# Side-chain changes in an antibody Fv against an Enterobacter protein tyrosine phosphatase

Target phosphatase: MFRRILVICTGNICRSPAGERLLRRALPGVVVDSAGTLGITGYPADRMMQAVCEAGGISLDGHLSRPVTPSLMRVYDLLLAMEQSHISHLTALAPEARGKILLFSHWSENVSHKNINDPYGQNRQAFEQVFFQLEQAARAWAQHLRG

Starting Fv: VH: QVQLQQSGADLVRPGASVKLSCTASGFTLTDYYIHWVKQRPEQGLEWIGRIDPGDGETKYAPKFQDKATLTADTSSNTAYLQLSSLTSEDTAVYYCGRNASHISWGQGTTLTVSS VL: DIVMTQSQKLMSTSVGDRVSITCKASQIIYGFLAWYQQKPGQSPKPLIYLALRRATGVPDRFTGSGSGTDFTLTINNVQSDDLADYFCLQDKNDPPTFGAGTKLELK

The two are predicted to dock like this:
Amino acid sequence: MFRRILVICTGNICRSPAGERLLRRALPGVVVDSAGTLGITGYPADRMMQAVCEAGGISLDGHLSRPVTPSLMRVYDLLLAMEQSHISHLTALAPEARGKILLFSHWSENVSHKNINDPYGQNRQAFEQVFFQLEQAARAWAQHLRG
Amino acid sequence: QVQLQQSGADLVRPGASVKLSCTASGFTLTDYYIHWVKQRPEQGLEWIGRIDPGDGETKYAPKFQDKATLTADTSSNTAYLQLSSLTSEDTAVYYCGRNASHISWGQGTTLTVSS
Amino acid sequence: DIVMTQSQKLMSTSVGDRVSITCKASQIIYGFLAWYQQKPGQSPKPLIYLALRRATGVPDRFTGSGSGTDFTLTINNVQSDDLADYFCLQDKNDPPTFGAGTKLELK
């Protein structure tokens, strides 16, 4: 069973912090962390994502962004990315990790495609849609892993 | 391609009201905040406010709270800035902008308030 | 309101030079800062967002740096097409606020 999961988006301020906290809640006993393909060390989560998560019962307090590195990728059993472009980036960064990189939405049902789009700078509705997608995907992982 | 087409230059009298338009193409207005800014040569750029066209929610800078009204018509993919009780201080170029990772601006509308 | 200060109002340069334009926030904004270029008679064009990231289509001779309160836009190998006004904008807190701008002109 997976013991450590890394959630990855571009900036590590919107999607992956929310995905991290949602998945951590859904998988008690699993270490869940996040990083960004272009993450800058030390940024708090986006203020709109914080507001939307809080309304959905999830705190992003204490989150600080960071870049993904090959050494970081080696620490985790599973890497969950938001878009196909992230998978391509991570594979180029550490080709040996290809077999443990999946989309965060891998088990999501009833979607036309599985990318979770970046809401940064958009309105509350865009963030709420992304939060819903992340919540559904985290629930699907918990059901699949029974755990 | 993302474009914001603003209404043409306008000349109005003091005390009147004016409604400036900003029509979006290449994207759906309801997915983005639309910002409005005022620019005068020696005062630089001033943020007027923003609207969420999806639900009509607005936020204004305090200076513009009683001057500006932001609206949107999603059926025409158009945002509007209404300015009331015009004075010479309202003579400026007004820009609308779509907010995503950064703001993409329209071409601007020159408003002249003259007696 | 967060005051954004661009202490250099006018900078003179030559083609090929390296120029640094600064912007200082009155309180910590982390990296929630953007840079815009504006040429006479034109709308602002995005250059940098989140302090460090280039907007689509922006040449790599434009780089952003800084975090917290002190930010810099650096233009390497200045071209004649780079002669414009440059503004910073913070979006950490409402209302978003702009710097007064720095005009870059040719010697």

The site lay mostly in target loops. The heavy chain met target Tyr120 through Asn123 and the helix residue Met48. The light chain covered target Ile13, Ile40, Tyr43, Pro44 and Tyr120, and light Asp94 formed a salt bridge with target Arg47.

All structures and all gains, losses and ties in binding were computed, not measured. Each design was built on, and compared with, the best so far, called the incumbent. Binder residues are labelled heavy or light and numbered sequentially along each chain.

## Heavy CDR1 and CDR3

Changing heavy Thr30 to Asp seemed to leave predicted affinity intact. Both residues hydrogen-bonded to target Asn123 through their backbone, which may explain the tolerance. Neighbouring heavy Asp31 gained hydrogen bonds to target Asn123 and Gln125 without evident benefit, and the change was not kept.

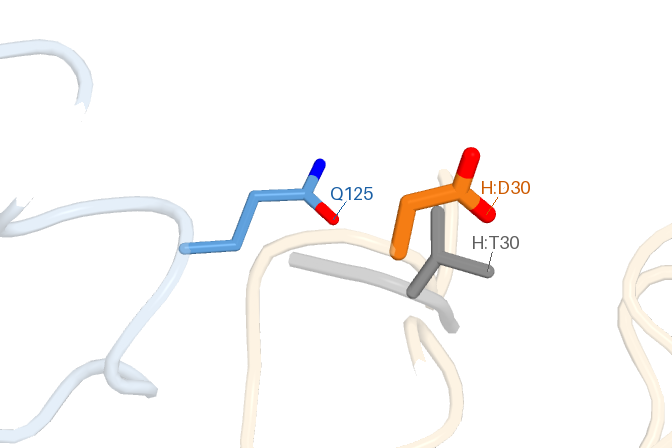
Heavy Thr30 to Asp beside target Gln125, with the old side chain gray, the new one orange and the target blue. The close-ups each come from a single predicted structure, whose polar contacts are dashed; the description keeps to bonds found in a majority of the models.

For heavy Ser101 to Lys, the prediction was that binding went up. Both side chains packed against target Tyr120, while light Arg53 and light Lys92 lost hydrogen bonds to target Leu38 and Arg47, respectively. The contacts did not explain the gain. This design became the incumbent.

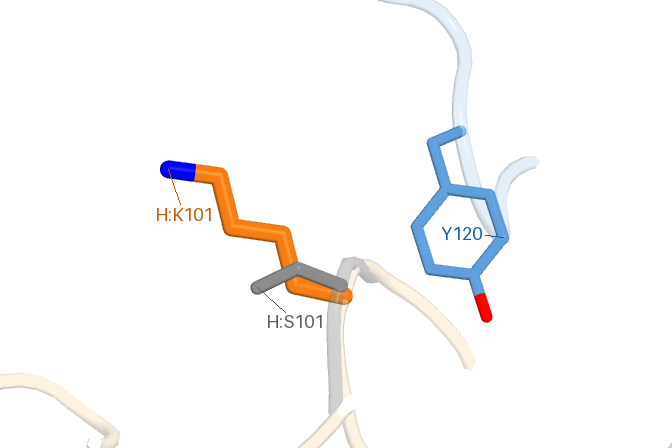
Heavy Ser101 to Lys beside target Tyr120.

## Both chains around the target's Tyr120 loop

Heavy Asp31 to Glu, heavy Tyr33 to Phe, heavy Asp52 to Leu and light Asn93 to Gly together sent predicted binding sharply downward. No reliable model of the complex emerged. In the incumbent, heavy Tyr33 lay against target Met48, Gln122 and Asn123, and heavy Asp52 hydrogen-bonded to that same asparagine. Removing polar groups beside these amides may have been costly, but no change was isolated.

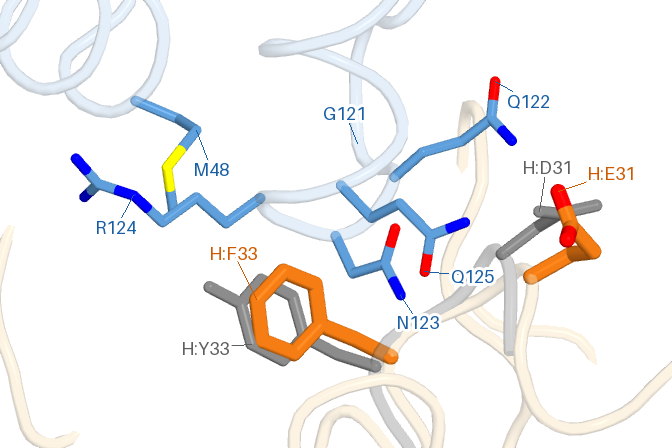
Heavy Asp31 to Glu and heavy Tyr33 to Phe, laid onto the earlier pose near target Met48 and Gln122 through Gln125.

The design with heavy Asp31 to Asn, heavy Asn99 to Glu and light Phe32 to His was expected to bind less avidly than the incumbent. Heavy Asn31 added contacts with target Asn123, Ala126 and Gln129, and light His32 traded packing at target Pro44 for packing and a hydrogen bond at Tyr120. However, heavy Glu99 lost the hydrogen bond to the target Gly121 backbone, and the light Asp94 salt bridge disappeared. Glutamate lacks asparagine's amide donor, one possible reason for the net loss.

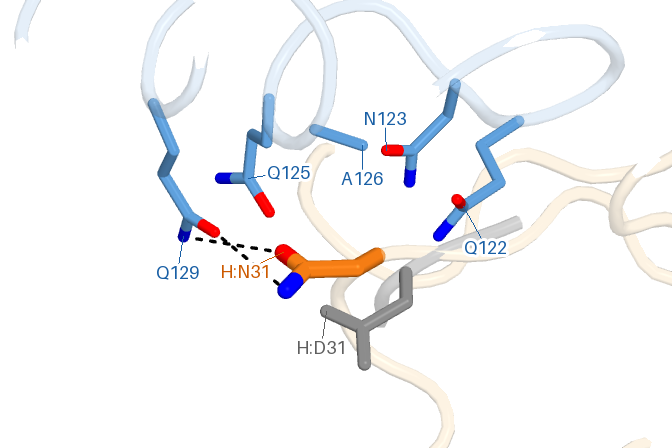
Heavy Asp31 to Asn near target Gln122, Asn123, Ala126 and Gln129.

According to the prediction, the design with heavy Tyr32 to Lys, light Leu50 to Phe and light Asp91 to His bound far worse than the incumbent. It could not be placed on the target with confidence. Heavy Tyr32 had rested on target Gln122, and light Leu50 on target Ile13 and Tyr120, so disturbed packing on either chain was a plausible cause.

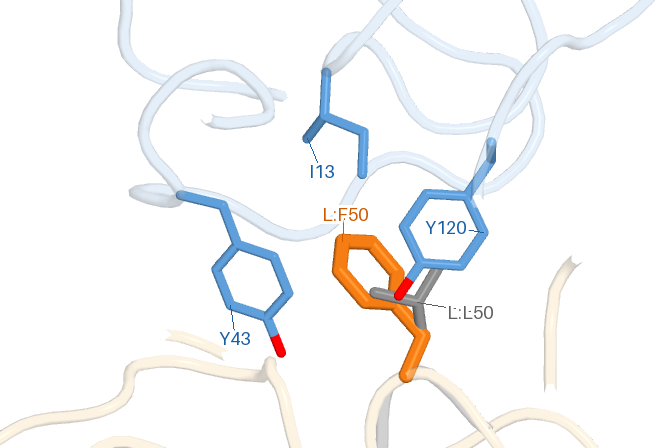
Light Leu50 to Phe, laid onto the earlier pose near target Ile13, Tyr43 and Tyr120.

## Light CDR1 and CDR3

Combining light Tyr30 to Phe, light Asp91 to Phe and light Asn93 to Gly seemed to diminish predicted affinity greatly. Light Tyr30 had packed against target Tyr43 and Pro44, whereas its replacement retained only the proline contact. Light Phe91 gained a backbone hydrogen bond to target Arg47, light position 93 remained peripheral, and the light Asp94 salt bridge was lost.

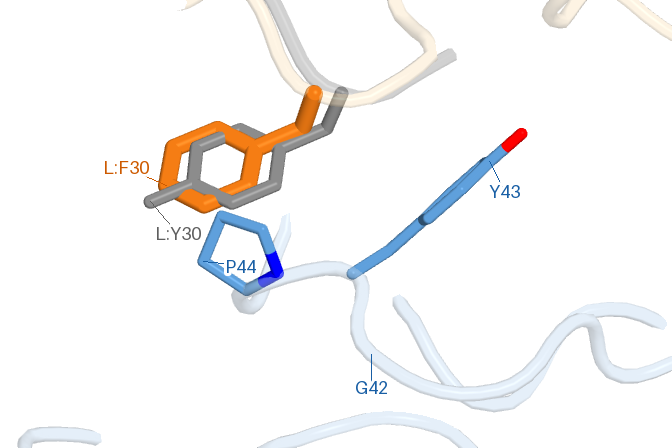
Light Tyr30 to Phe beside target Gly42, Tyr43 and Pro44.

For light Tyr30 to Gly alone, the computed call was a large fall in binding. A backbone hydrogen bond to target Tyr43 replaced the ring's packing. Light Phe32 also left target Pro44, and the light Asp94 salt bridge broke. New backbone bonds apparently could not replace the aromatic surface, and glycine may also have loosened the loop.

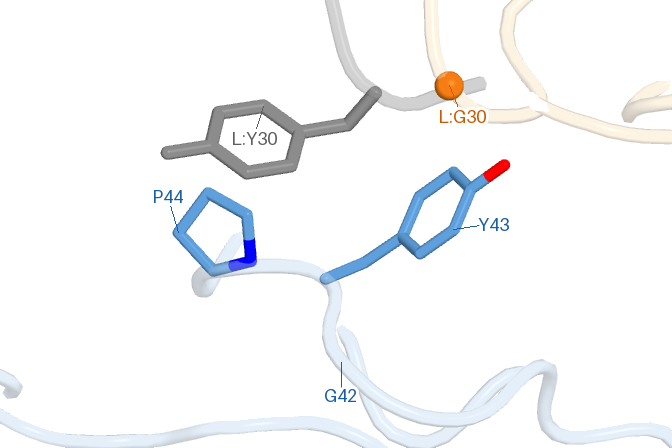
Light Tyr30 to Gly beside target Gly42, Tyr43 and Pro44.

## The aromatic CDR1 residues and their surroundings

With heavy Tyr32 to Gln, heavy Tyr33 to Leu, light Asp91 to Tyr and light Lys92 to Ser, the direction of predicted binding was steeply downward. The smaller heavy side chains gave up packing against target Gln122 and Met48, although heavy Leu33 still reached target Asn123. Light Tyr91 gained a hydrogen bond to target Tyr120, and light position 92 stayed marginal. Losing two rings probably outweighed the new bond.

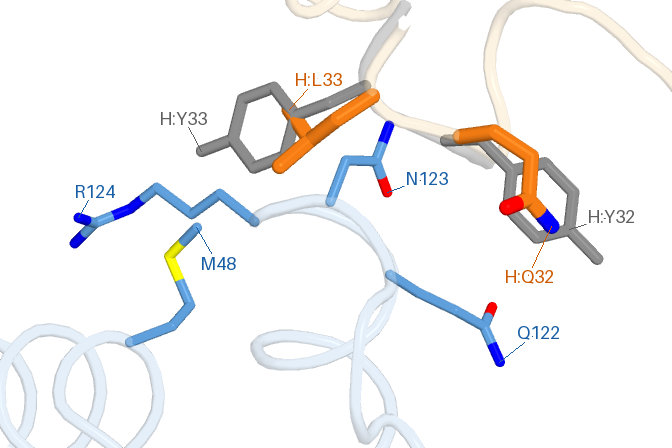
Heavy Tyr33 to Leu and heavy Tyr32 to Gln near target Met48, Gln122 and Asn123.

The design with heavy Lys101 to Ser, light Gly31 to Ile, light Phe32 to His and light Asp91 to His was expected to bind about as well as the incumbent. Light Ile31 added packing against target Ile40 and Tyr43, and light His32 hydrogen-bonded to target Tyr120, which heavy Ser101 and light His91 only grazed. The light-chain gains may have offset the reversion to serine. The light Asp94 salt bridge vanished here too, suggesting that it was dispensable. The incumbent was retained.

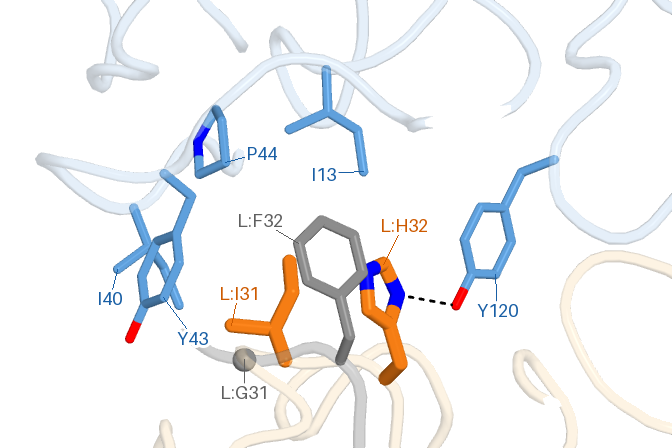
Light Phe32 to His and light Gly31 to Ile near target Ile40, Tyr43, Pro44 and Tyr120.

As modelled, the design with heavy Tyr33 to Lys, light Tyr30 to Phe and light Asp91 to Tyr bound much worse than the incumbent. Its placement was too uncertain to assign contacts. It altered tyrosines facing both the Gln122 and Tyr43 regions of the target, and either loss could have contributed.

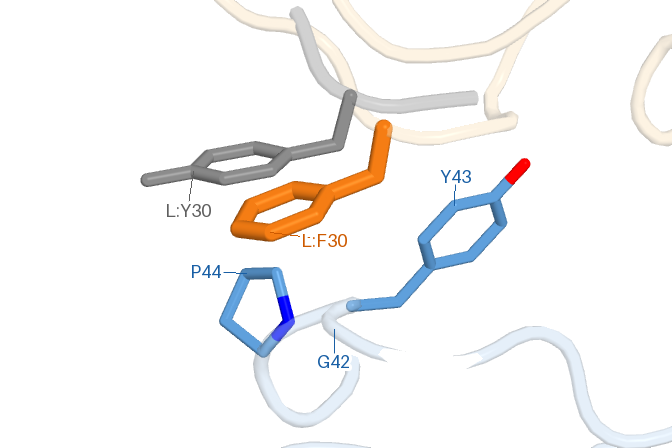
Light Tyr30 to Phe, laid onto the earlier pose beside target Tyr43 and Pro44.

Heavy Tyr33 to Lys by itself appeared to cut predicted affinity severely, again leaving no dependable pose. This change was therefore sufficient for a large loss. A flexible, charged side chain was probably a poor substitute for a broad ring against target Met48, Gln122 and Asn123.

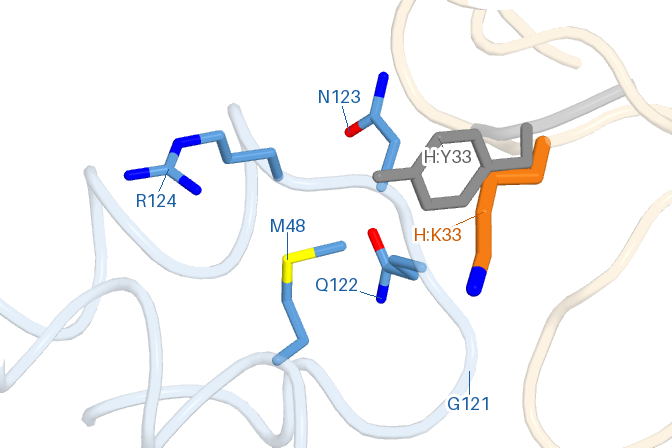
Heavy Tyr33 to Lys near target Met48, Gln122 and Asn123.

For heavy Tyr33 to Arg, heavy Gly54 to Ser, light Leu50 to Ile and light Asn93 to His, predicted binding was far down. No trustworthy complex was obtained. Heavy Gly54 and light Asn93 had scarcely reached the target, whereas the other two positions had supplied packing. The result matched every earlier replacement of heavy Tyr33, although the accompanying changes could have contributed.

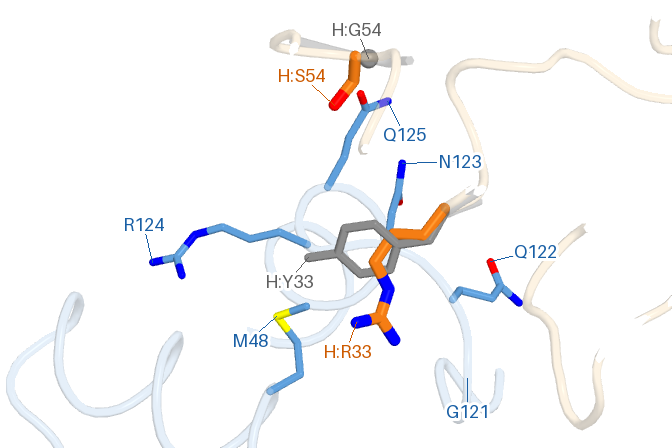
Heavy Tyr33 to Arg and heavy Gly54 to Ser near target Met48, Gln122, Asn123 and Gln125.

## The target's Gln125 helix and Tyr120

Heavy Asp31 to Asn, heavy Gly54 to Asn and light Leu52 to Gln moved predicted binding upward. Heavy Asn31 kept its backbone bond to target Gln122, added one to Asn123, packed against Ala126 and hydrogen-bonded to Gln129. Heavy Asn54 packed against and hydrogen-bonded to target Gln125, while light Gln52 preserved the contact with target Ile40. Amides both donate and accept hydrogen bonds, which probably suited the helix's glutamines. Heavy Asn31 had made the same contacts in an earlier, poorer design, so these alone did not guarantee a gain. All three changes were carried forward.

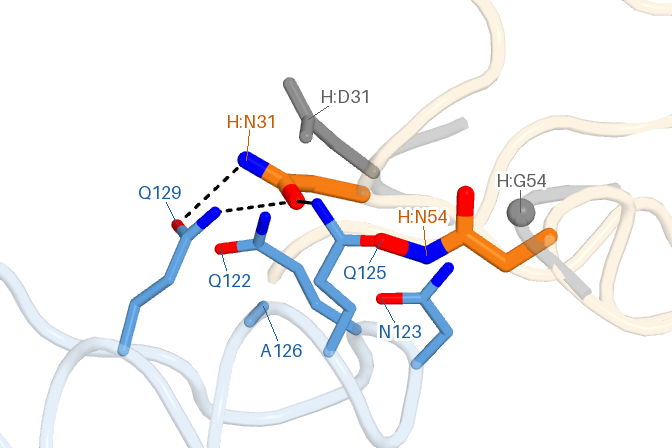
Heavy Asp31 to Asn and heavy Gly54 to Asn near target Asn123, Gln125, Ala126 and Gln129.

The design with heavy Thr30 to Asp, light Gly31 to Ile, light Phe32 to His and light Asp91 to Asn was expected to bind more avidly than the new incumbent. The pose shifted, and heavy Asp30 added a hydrogen bond to target Gln125. Light His32 kept packing at target Tyr120 but left Pro44. Light Asn91 bonded through its backbone to target Tyr120, whereas the aspartate had by then bonded to both Tyr120 and Arg47.

Light Ile31 made only glancing contacts, but light Ile28 reached target Tyr43, and light Tyr30 gained packing and a hydrogen bond at target Gly11. Heavy Tyr33 left target Met48, and heavy Asn31 lost its bond to target Gln122. The gain may have reflected this overall reseating, and all four changes were kept.

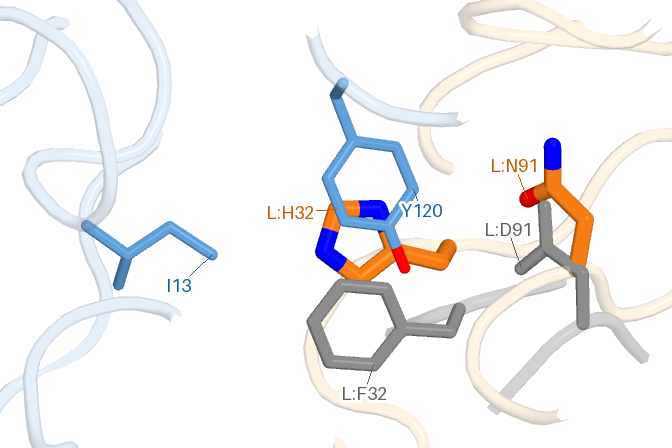
Light Phe32 to His and light Asp91 to Asn near target Ile13 and Tyr120, with the old binder laid onto the new pose.

## The whole interface

This last design was the best overall, with a confidently modelled interface and far better predicted binding than the start. It carried heavy Asp30, Asn31, Asn54 and Lys101, and light Ile31, His32, Gln52 and Asn91.

Final Fv: VH: QVQLQQSGADLVRPGASVKLSCTASGFTLDNYYIHWVKQRPEQGLEWIGRIDPNDGETKYAPKFQDKATLTADTSSNTAYLQLSSLTSEDTAVYYCGRNAKHISWGQGTTLTVSS VL: DIVMTQSQKLMSTSVGDRVSITCKASQIIYIHLAWYQQKPGQSPKPLIYLAQRRATGVPDRFTGSGSGTDFTLTINNVQSDDLADYFCLQNKNDPPTFGAGTKLELK

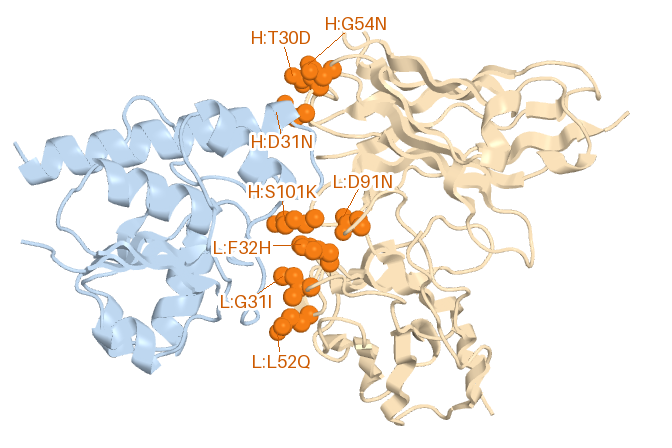
The final complex, with the target pale blue, the binder pale orange and side chains that differ from the start as orange spheres.

The predictions favored a tyrosine anchor on each chain: heavy Tyr33 against target Gln122 and Asn123, and light Tyr30 among target Gly11, Ile13, Ile40 and Tyr43. They also favored lysine over serine at heavy 101, the only gain traced to a single change, which finally lay against target Asp118.

In combination, they favored short polar side chains at heavy 30, 31 and 54 facing target Gln125 and Gln129, with light His32 and Asn91 at target Tyr120. Every incumbent retained the ring of heavy Tyr32 and the hydrogen-bonding side chains of heavy Asp52 and Asn99, while the salt bridge to target Arg47 appeared optional. The changes most clearly disfavored were those that replaced either anchor tyrosine, even when new hydrogen bonds formed elsewhere.